The surface our binder covers is made of β-strands, with helices and loops alongside, and it belongs to exodeoxyribonuclease III from Micrurus spixii. The minibinder has 63 residues. Two of its strands, the second and the fourth, pair backbone to backbone with strands of the target.

Here is the target: MGEELNVISININGLNSAKKRRKILGKLCKEKTDIISLQEIHIQKSDEKYLEYPKLGKLFTSPADKKKKKGIAVYIREEIKTKLVFVDPNGRILMLEIWLPHKKVLFAFIYAPNEKQQEFYKNLHEKIVEFEQKNVCIIGDFNAIMAYRRDYKGEKREKKRILPKACLEMFK

And here is our starting binder: MALRRSGFAVPLTNENGNQIFLVDVSAAADDDSAVLSSSSFEFEPLDKEDGILRFRLRSVPDQ

In silico complex, binder last:
């Protein structure tokens, strides 16, 4: 029986407003959560101090300059041993080593683009391989699509969430 | 269109034998009540309200 992590993930759609930061982060403090992952924070590197919130735990960011509709922030409960290992310059990949009760895990927090996905997933794969970790957990917005599964007659049977082709090719 | 706010998990093993667990927080799986697992992780979706996805991850002990 392993220990469990409670995780919250939010595409927040911007945190440049001090009023919004205060309201949202204050609400999150009332959750009993080990990991909080925020996407689309819209906070550049020079402003990441405004995301510091000790009651939520340790803060890690992948900020994005000048593009505004990107960025990742992750809060990790203070008691969980964590090491920052990679931040991409485009606010779409944040990688942490996290020591869980039974194993060390490479966590990659992502916010995949809707264009040039092959380039994104190739870069992600190269970074993951670089760390040679046996256990990898990739969490985030994969920009996955809905596709119909078809029977042997070509008729549509059911609509299922599938990973992007570029992602699947990366992990073959 | 609302599918962006759903989440699901896919366990994979790459050609090098690495255990990779993908958790897509933009969409819910059609069978949300199922716990998805690999040799290393279990994923349990909890709720998805107002764009907030809550779930659990468990590390699986070595056997």
């Amino acid at each position: 029986m392993g220990e469990e992590l409670n995780v919250i993930s939010i595409n927040i759609n911007g945190l440049n407003s001090a009023k919004k930061r205060r309201k949202i982060l204050g609400k999150l403090c009332k959750e009993k959560t080990d990991i909080i992952s925020l996407q689309e924070i819209h906070i550049q590197k020079s402003d990441e101090k405004y995301l510091e919130y000790p009651k939520l735990g340790k803060l890690f960011t992948s900020p994005a300059d000048k593009k505004k509709k990107k960025g990742i922030a992750v809060y990790i409960r203070e008691e969980i041993k964590t090491k920052l290992v990679f931040v991409d310059p485009n606010g779409r990949i944040l990688m942490l080593e996290i020591w869980l009760p039974h194993k060390k895990v490479l966590f990659a927090f992502i916010y995949a683009p809707n264009e040039k996905q092959q380039e994104f997933y190739k870069n992600l794969h190269e970074k993951i391989v670089e760390f040679e970790q046996k256990n990898v957990c990739i969490i985030g917005d994969f920009n996955a699509i809905m596709a119909y599964r078809r029977d042997y007659k070509g008729e549509k049977r059911e609509k299922k969430r599938i990973l992007p082709k570029a992602c699947l090719e990366m992990f073959k | 269109m609302a599918l962006r706010r759903s989440g699901f998990a896919v366990p994979l093993t790459n050609e090098n034998g690495n255990q990779i667990f993908l958790v897509d927080v933009s969409a819910a799986a059609d069978d949300d009540s199922a716990v998805l697992s690999s040799s290393s992780f279990e994923f349990e979706p909890l709720d998805k309200e107002d764009g907030i996805l809550r779930f659990r991850l468990r590390s699986v002990p070595d056997q």

Every structure and every judgment about binding comes from computation, not experiment. Each round mutates the best binder so far, which we call the parent.

## Round 1: Positions 18 and 28

The verdict on N18Q + A28D, written N18->Q + A28->D, is improved predicted binding. On the binder's second strand, N18 only grazes target Q133 and K134. Glutamine, one carbon longer, hydrogen-bonds to the backbone of target I128 and Q133 and rests against I128. Meanwhile, a loop alanine with no lasting contact becomes an aspartate that forms a salt bridge with target R161. Either gain could be responsible, and we carry both mutations forward.

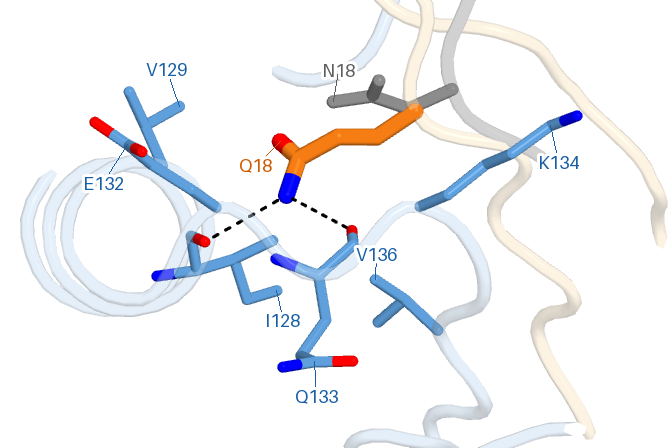
N18->Q near target I128, Q133 and K134, with the old side chain gray, the new one orange and the target's residues blue. Throughout, dashed lines are the polar contacts of just the one model drawn; the text counts only contacts that most of the models share.

## Round 2: Positions 8, 59 and 60

Next we assess F8->N + S59->V + V60->K, and it is predicted to bind more strongly than the parent. At the end of the fourth strand, valine keeps serine's contacts with target L100 and K103, adds V105, and pairs its backbone with target E3. Valine's liking for strands and nonpolar neighbors may help. In the loops, binder position 8 lets go of target L163, while position 60 keeps its backbone bond to target K103. All three enter the parent, with no way to divide the credit.

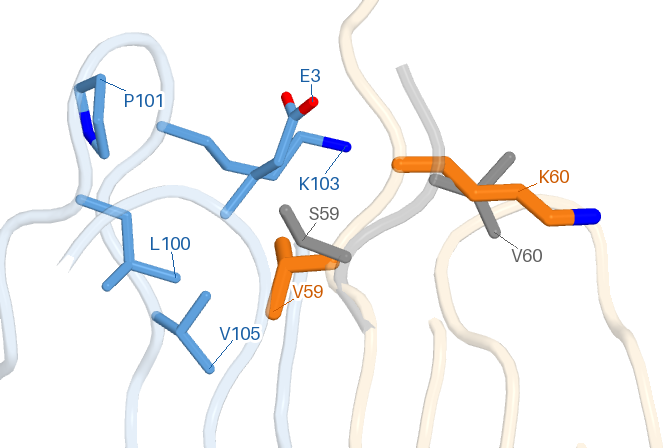
S59->V + V60->K beside target E3, L100, K103 and V105.

## Round 3: Positions 14, 23 and 55

With N14->A + V23->R + F55->M, the binder is expected to engage the target far less readily. No reliable bound arrangement emerges. In the parent, N14 hydrogen-bonds to target H125, while V23 and F55, one on each pairing strand, both lean on target I139. A long, charged arginine seems a poor match for that nonpolar spot, but the lost hydrogen bond and aromatic ring could also matter. The parent stays.

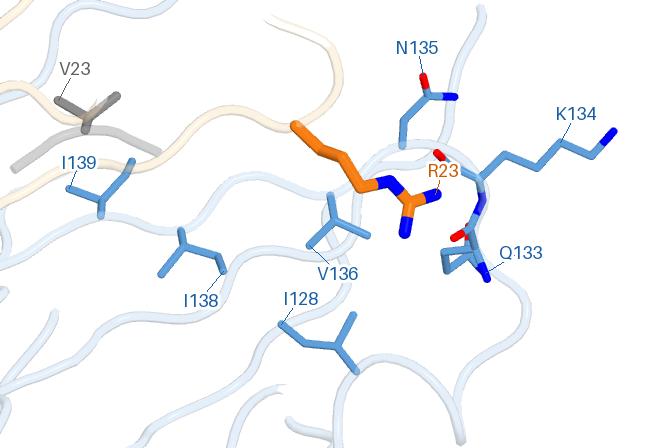
V23->R laid onto the parent's pose, near target V136, I138 and I139.

## Round 4: Position 25

For V25->A, the prediction is an improvement. Just past the second strand, valine touches target S9, G140 and D141. Alanine gives up that packing but keeps the backbone bond to G140. Binder S26 now settles against target D141 and bonds to the backbone of F142, and binder D24 no longer sits close to the like charge of target D141. The smaller side chain probably lets this loop seat itself better. We keep it.

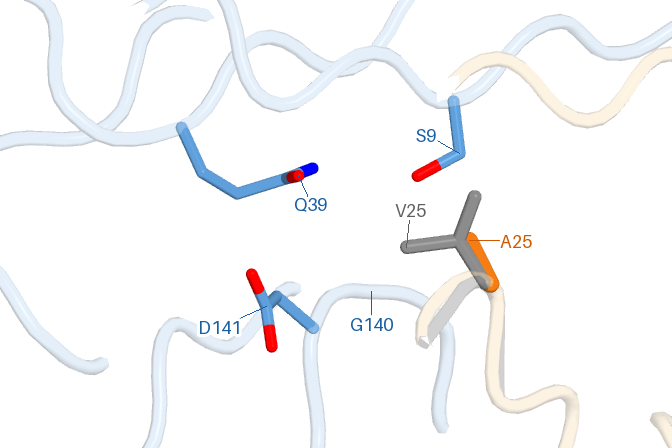
V25->A beside target S9, G140 and D141.

## Round 5: Positions 24 and 60

The computed verdict on D24->G + K60->E is sharply reduced binding. Binder D24 hydrogen-bonds to the backbone of target F142 and lies against F142 and L163. Glycine hardly makes contact, and its neighbors lose their backbone bonds to target G140, perhaps because the strand end loosens. Glutamate at 60 also loses the backbone bond to target K103. With two sites weakened, we cannot single one out, and we keep neither mutation.

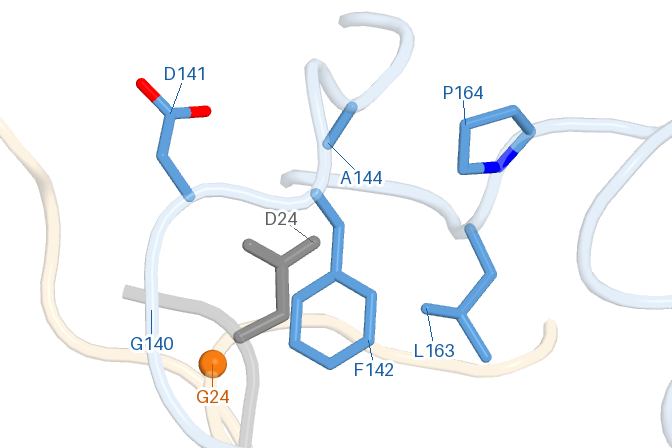
D24->G near target G140, F142 and L163.

## Round 6: Position 58

The R58->P variant is predicted to bind much less strongly than the parent. Arginine, on the fourth strand, forms a salt bridge with target E4; with proline, the model cannot place the binder with confidence. Proline has no charge, lacks a backbone NH and fits poorly into strands, so the damage probably goes beyond one salt bridge. Arginine stays.

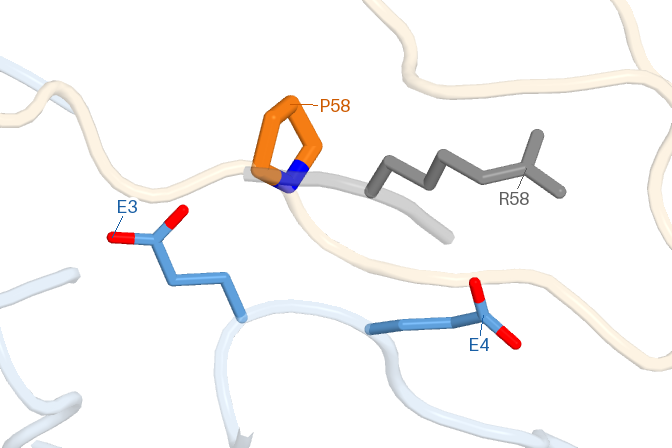
R58->P laid onto the parent's pose, beside target E3 and E4.

## Round 7: Position 41

After F41->L, the modelled binder takes hold of the target less readily. From the third strand, phenylalanine spreads across target V105, N135, V136 and C137. Leucine merely brushes target L100 and C137. It is still hydrophobic, but apparently lacks the size and flat shape to cover this patch. We keep the ring.

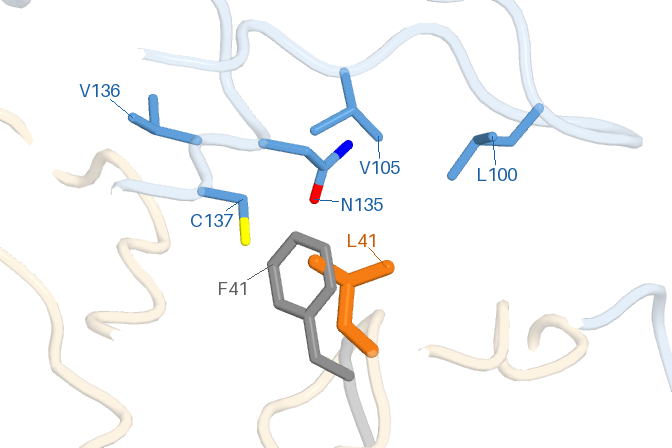
F41->L among target L100, V105, N135, V136 and C137.

## Round 8: Positions 19 and 24

Q19->H + D24->V comes out as a predicted setback. Histidine preserves the second strand's backbone bonds to target K134 and V136. Valine still touches target F142, but cannot hydrogen-bond through its side chain and loses target L163. Binder S26 also loses its bonds to the target backbone from F142 to A144. That points toward position 24, though the pair does not prove it. Neither mutation is kept.

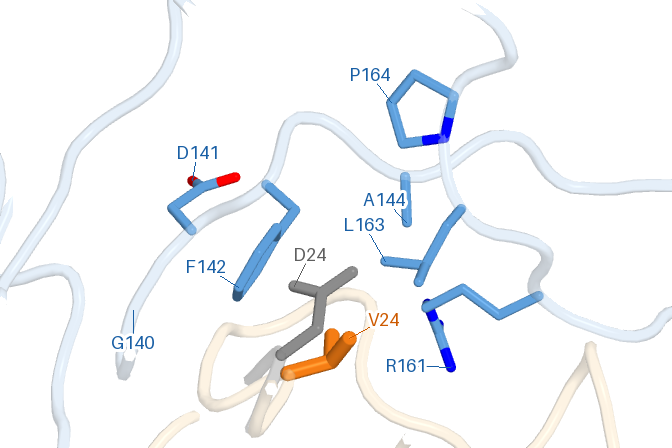
D24->V near target F142, A144 and L163.

## Round 9: Positions 53, 56 and 58

For L53->S + R56->M + R58->H, the verdict is weaker predicted binding. All three sit on the fourth strand. Serine keeps the backbone pairing with target S9. Methionine and histidine still touch target E4, but both arginine salt bridges to it disappear, along with R56's hydrogen bond to target N6. Leaving that glutamate without a positive partner is a plausible cost, although serine may contribute too. The parent stands.

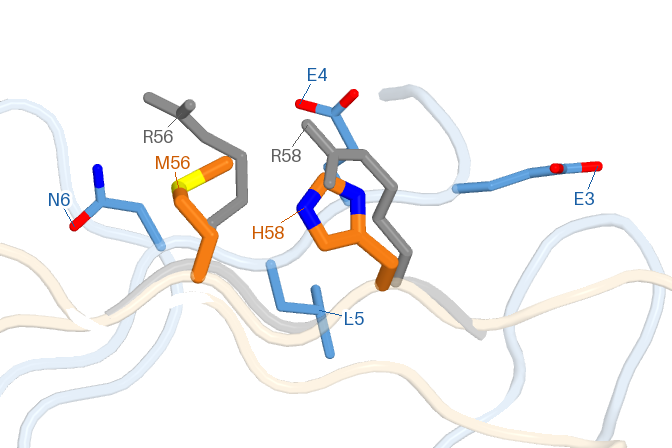
R56->M + R58->H alongside target E4 and N6.

## Round 10: Position 53

When we assess L53->A, we find it is expected to bind less strongly than the parent. Both residues make the same backbone bond to target S9, so the direct contacts do not explain this. Elsewhere, binder G51 loses its bond to target N11, and binder S26 loses those to target F142 and N143. Leucine may support the binder's own structure, and it stays.

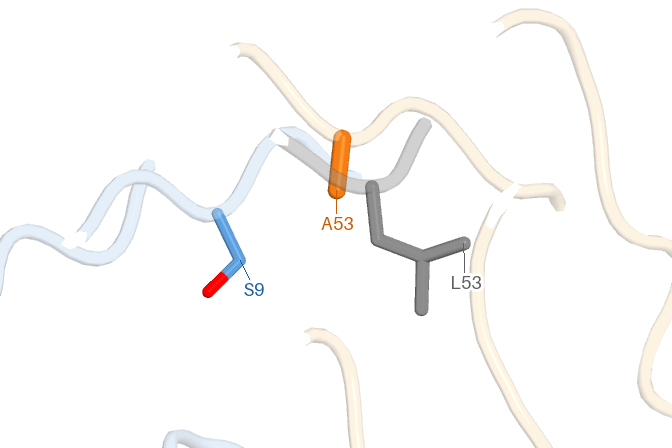
L53->A beside target S9.

## Round 11: Positions 22, 25 and 52

Given L22->M + A25->P + I52->E, the binder is predicted to attach less readily. Methionine keeps leucine's contacts with target I138 and F142 and adds C167. Proline touches target S9 but, having no NH to donate, loses the backbone bond to G140. Glutamate still meets target I10 and gains a salt bridge with K27, yet lands near the negative E31. The missing bond and the repulsion are both suspects, and we drop all three mutations.

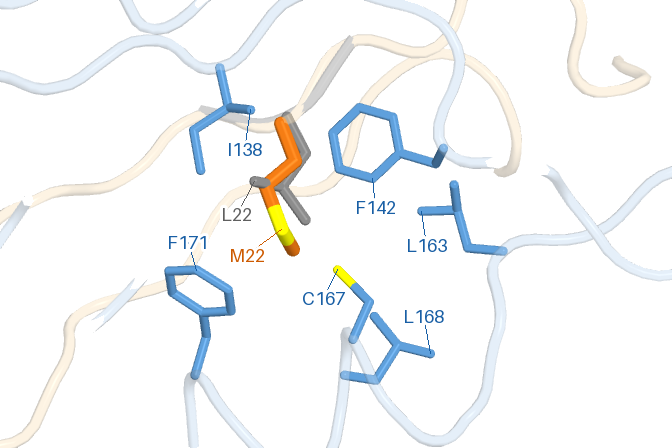
L22->M among target I138, F142, C167 and F171.

## Round 12: Positions 19 and 30

In the predictions, Q19->E + D30->E is roughly a neutral change. Position 19 holds target K134 and V136 through its backbone, which glutamate does equally well. In the loop, the longer acid at 30 preserves the salt bridge with target R149. The same interactions survive, and the parent remains as it is.

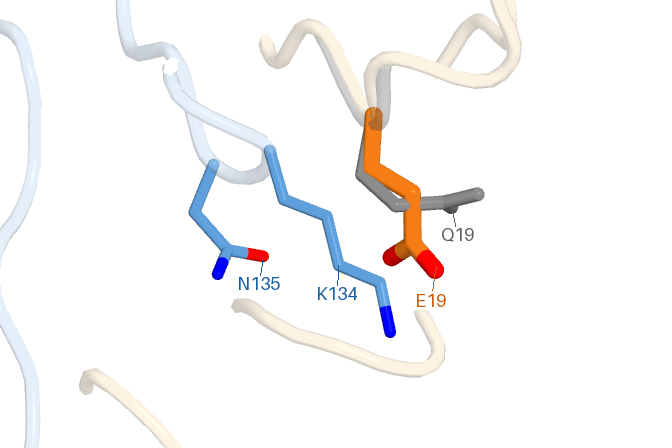
Q19->E beside target K134 and N135.

## Round 13: Position 41

The verdict on F41->N is a large drop in predicted binding. No dependable complex is found once the ring covering target V105, N135, V136 and C137 is gone. Asparagine is both small and polar. Set beside leucine's milder loss, this suggests that the patch wants nonpolar character as well as bulk. Phenylalanine stays.

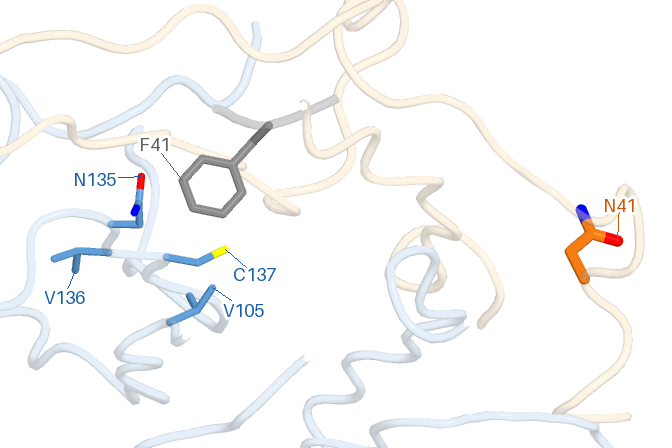
F41->N laid onto the parent's pose, near target V105, N135, V136 and C137.

## Round 14: Positions 12 and 59

We assess L12->E + V59->L, and its computed binding is far weaker than the parent's. On the first strand, L12 rests on target F171, whereas glutamate scarcely reaches it. Leucine at 59 reproduces valine's contacts with target E3, L100 and K103. The likelier cause is therefore the charge brought to an aromatic surface, though it is not tested alone. We take neither forward.

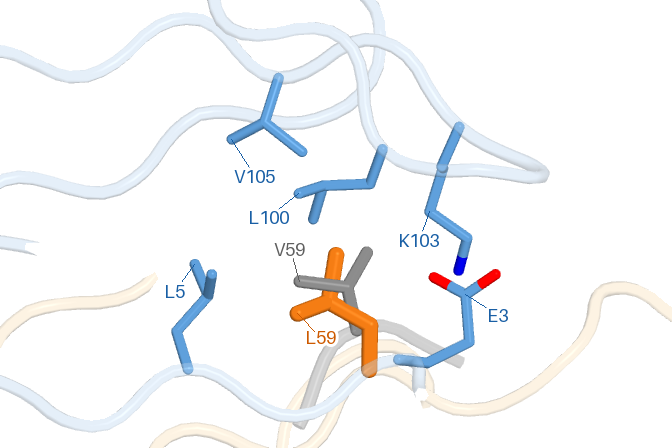
V59->L near target E3, L100 and K103.

## Round 15: Positions 16 and 52

With N16->K + I52->W, the binder is expected to bind about as before. Lysine in the loop touches target V129, just as asparagine does. On the fourth strand, tryptophan keeps isoleucine's contact with target I10 and extends to L28. There seems to be room for a larger nonpolar group, but the pair brings no clear gain, so the parent holds.

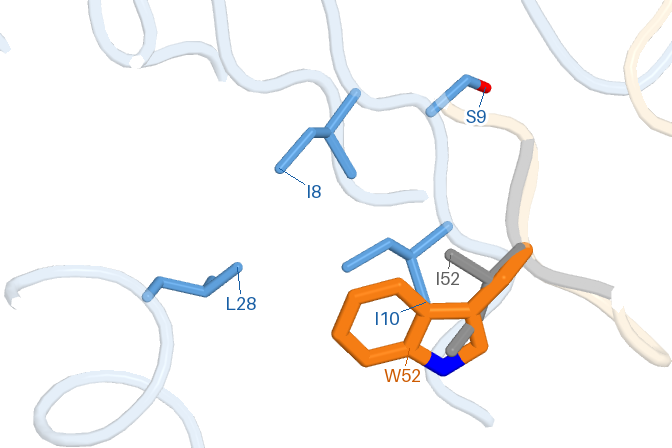
I52->W beside target I10 and L28.

## Round 16: Positions 14, 21 and 45

Our summary for N14->D + F21->L + P45->T is little predicted change. Aspartate keeps the hydrogen bond to target H125. Leucine keeps the backbone pairing with target V136 and I138 and still touches C137. Position 45, on the third strand, has no stable target contact either way. Binder S26 and G51 each lose a bond here too, a warning against reading much into those losses alone. We stay with the parent.

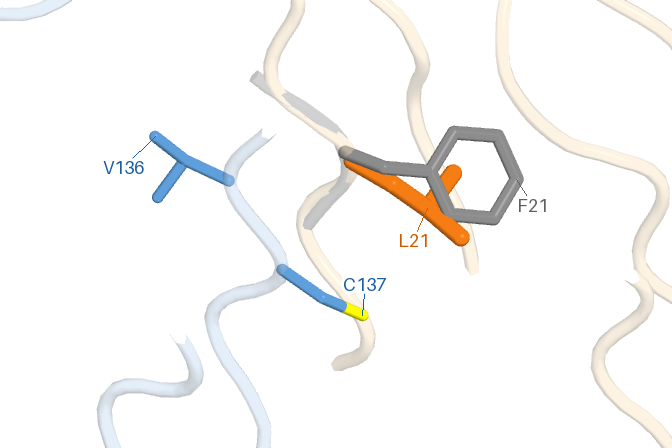
F21->L beside target V136 and C137.

## Round 17: Positions 19, 23 and 24

The verdict on Q19->H + V23->Y + D24->I is much weaker predicted binding. Histidine and tyrosine keep the second strand's backbone pairing, and tyrosine still meets target I139. Isoleucine touches target F142 and L163 but lacks aspartate's hydrogen bond. The whole binder shifts, and its N14 loses the bond to target H125. Tyrosine's bulk may force that move, though the mutations cannot be separated. None is kept.

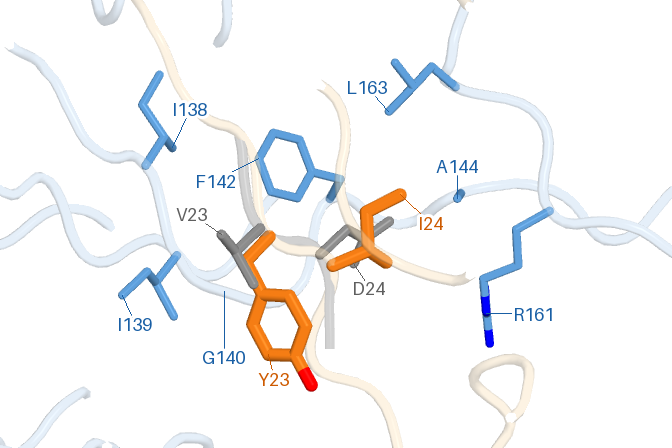
V23->Y + D24->I near target I138, I139, F142 and L163.

## Round 18: Positions 10 and 21

The V10->P + F21->Q variant is modelled as binding far less strongly than the parent. Proline loses valine's contact with target L163 and may distort the first strand. Glutamine keeps the bonds to target V136 and I138 and the contact with C137, but puts a polar group where both phenylalanine and leucine are nonpolar. Either could hurt, and the parent is unchanged.

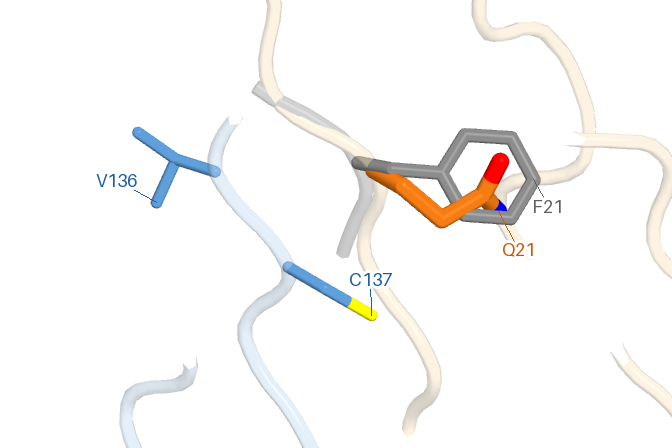
F21->Q beside target V136 and C137.

## What this surface asks for

The best design is the one from round 4, carrying F8->N + N18->Q + V25->A + A28->D + S59->V + V60->K. It is predicted to bind far better than the start, with a confidently modelled interface.

Here is its sequence: MALRRSGNAVPLTNENGQQIFLVDASADADDDSAVLSSSSFEFEPLDKEDGILRFRLRVKPDQ

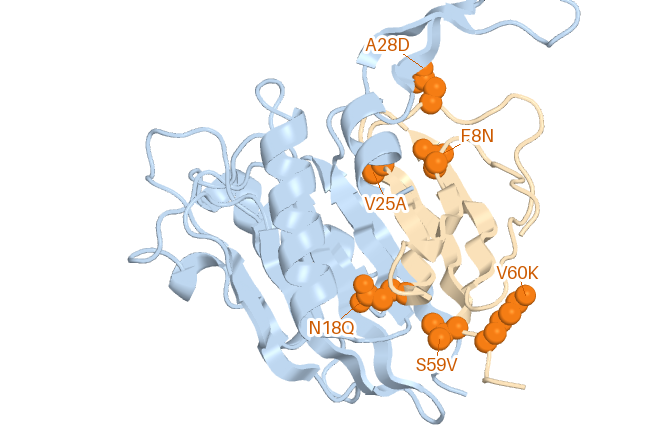
The whole final complex, with the target pale blue, the binder pale orange and side chains that differ from the start as orange spheres.

The predictions favor two intact strand pairings: binder 19 to 25 along target K134 to G140, and binder 51 to 59 along target N11 to E3. Over these, the clearest side-chain preferences come from single mutations: a large aromatic at binder 41, alanine rather than valine at 25, and leucine rather than alanine at 53.

With less certainty, they favor nonpolar binder residues at 10 and 12, facing target L163 and F171, and at 21, 23 and 55, facing target C137 and I139, with 23 kept compact. Around that core, the favored binder has glutamine at 18 and aspartate at 24 to bond with the target backbone, acids at 28 and 30 near the target's basic R161 and R149, and arginines at 56 and 58 for target E4. Binder positions 16, 19 and 52 appear to allow some variety.

What the predictions discourage is proline in or just after the strands, charge against the nonpolar patches, and giving up the ring at binder 41 or the hydrogen-bonding side chain at 24.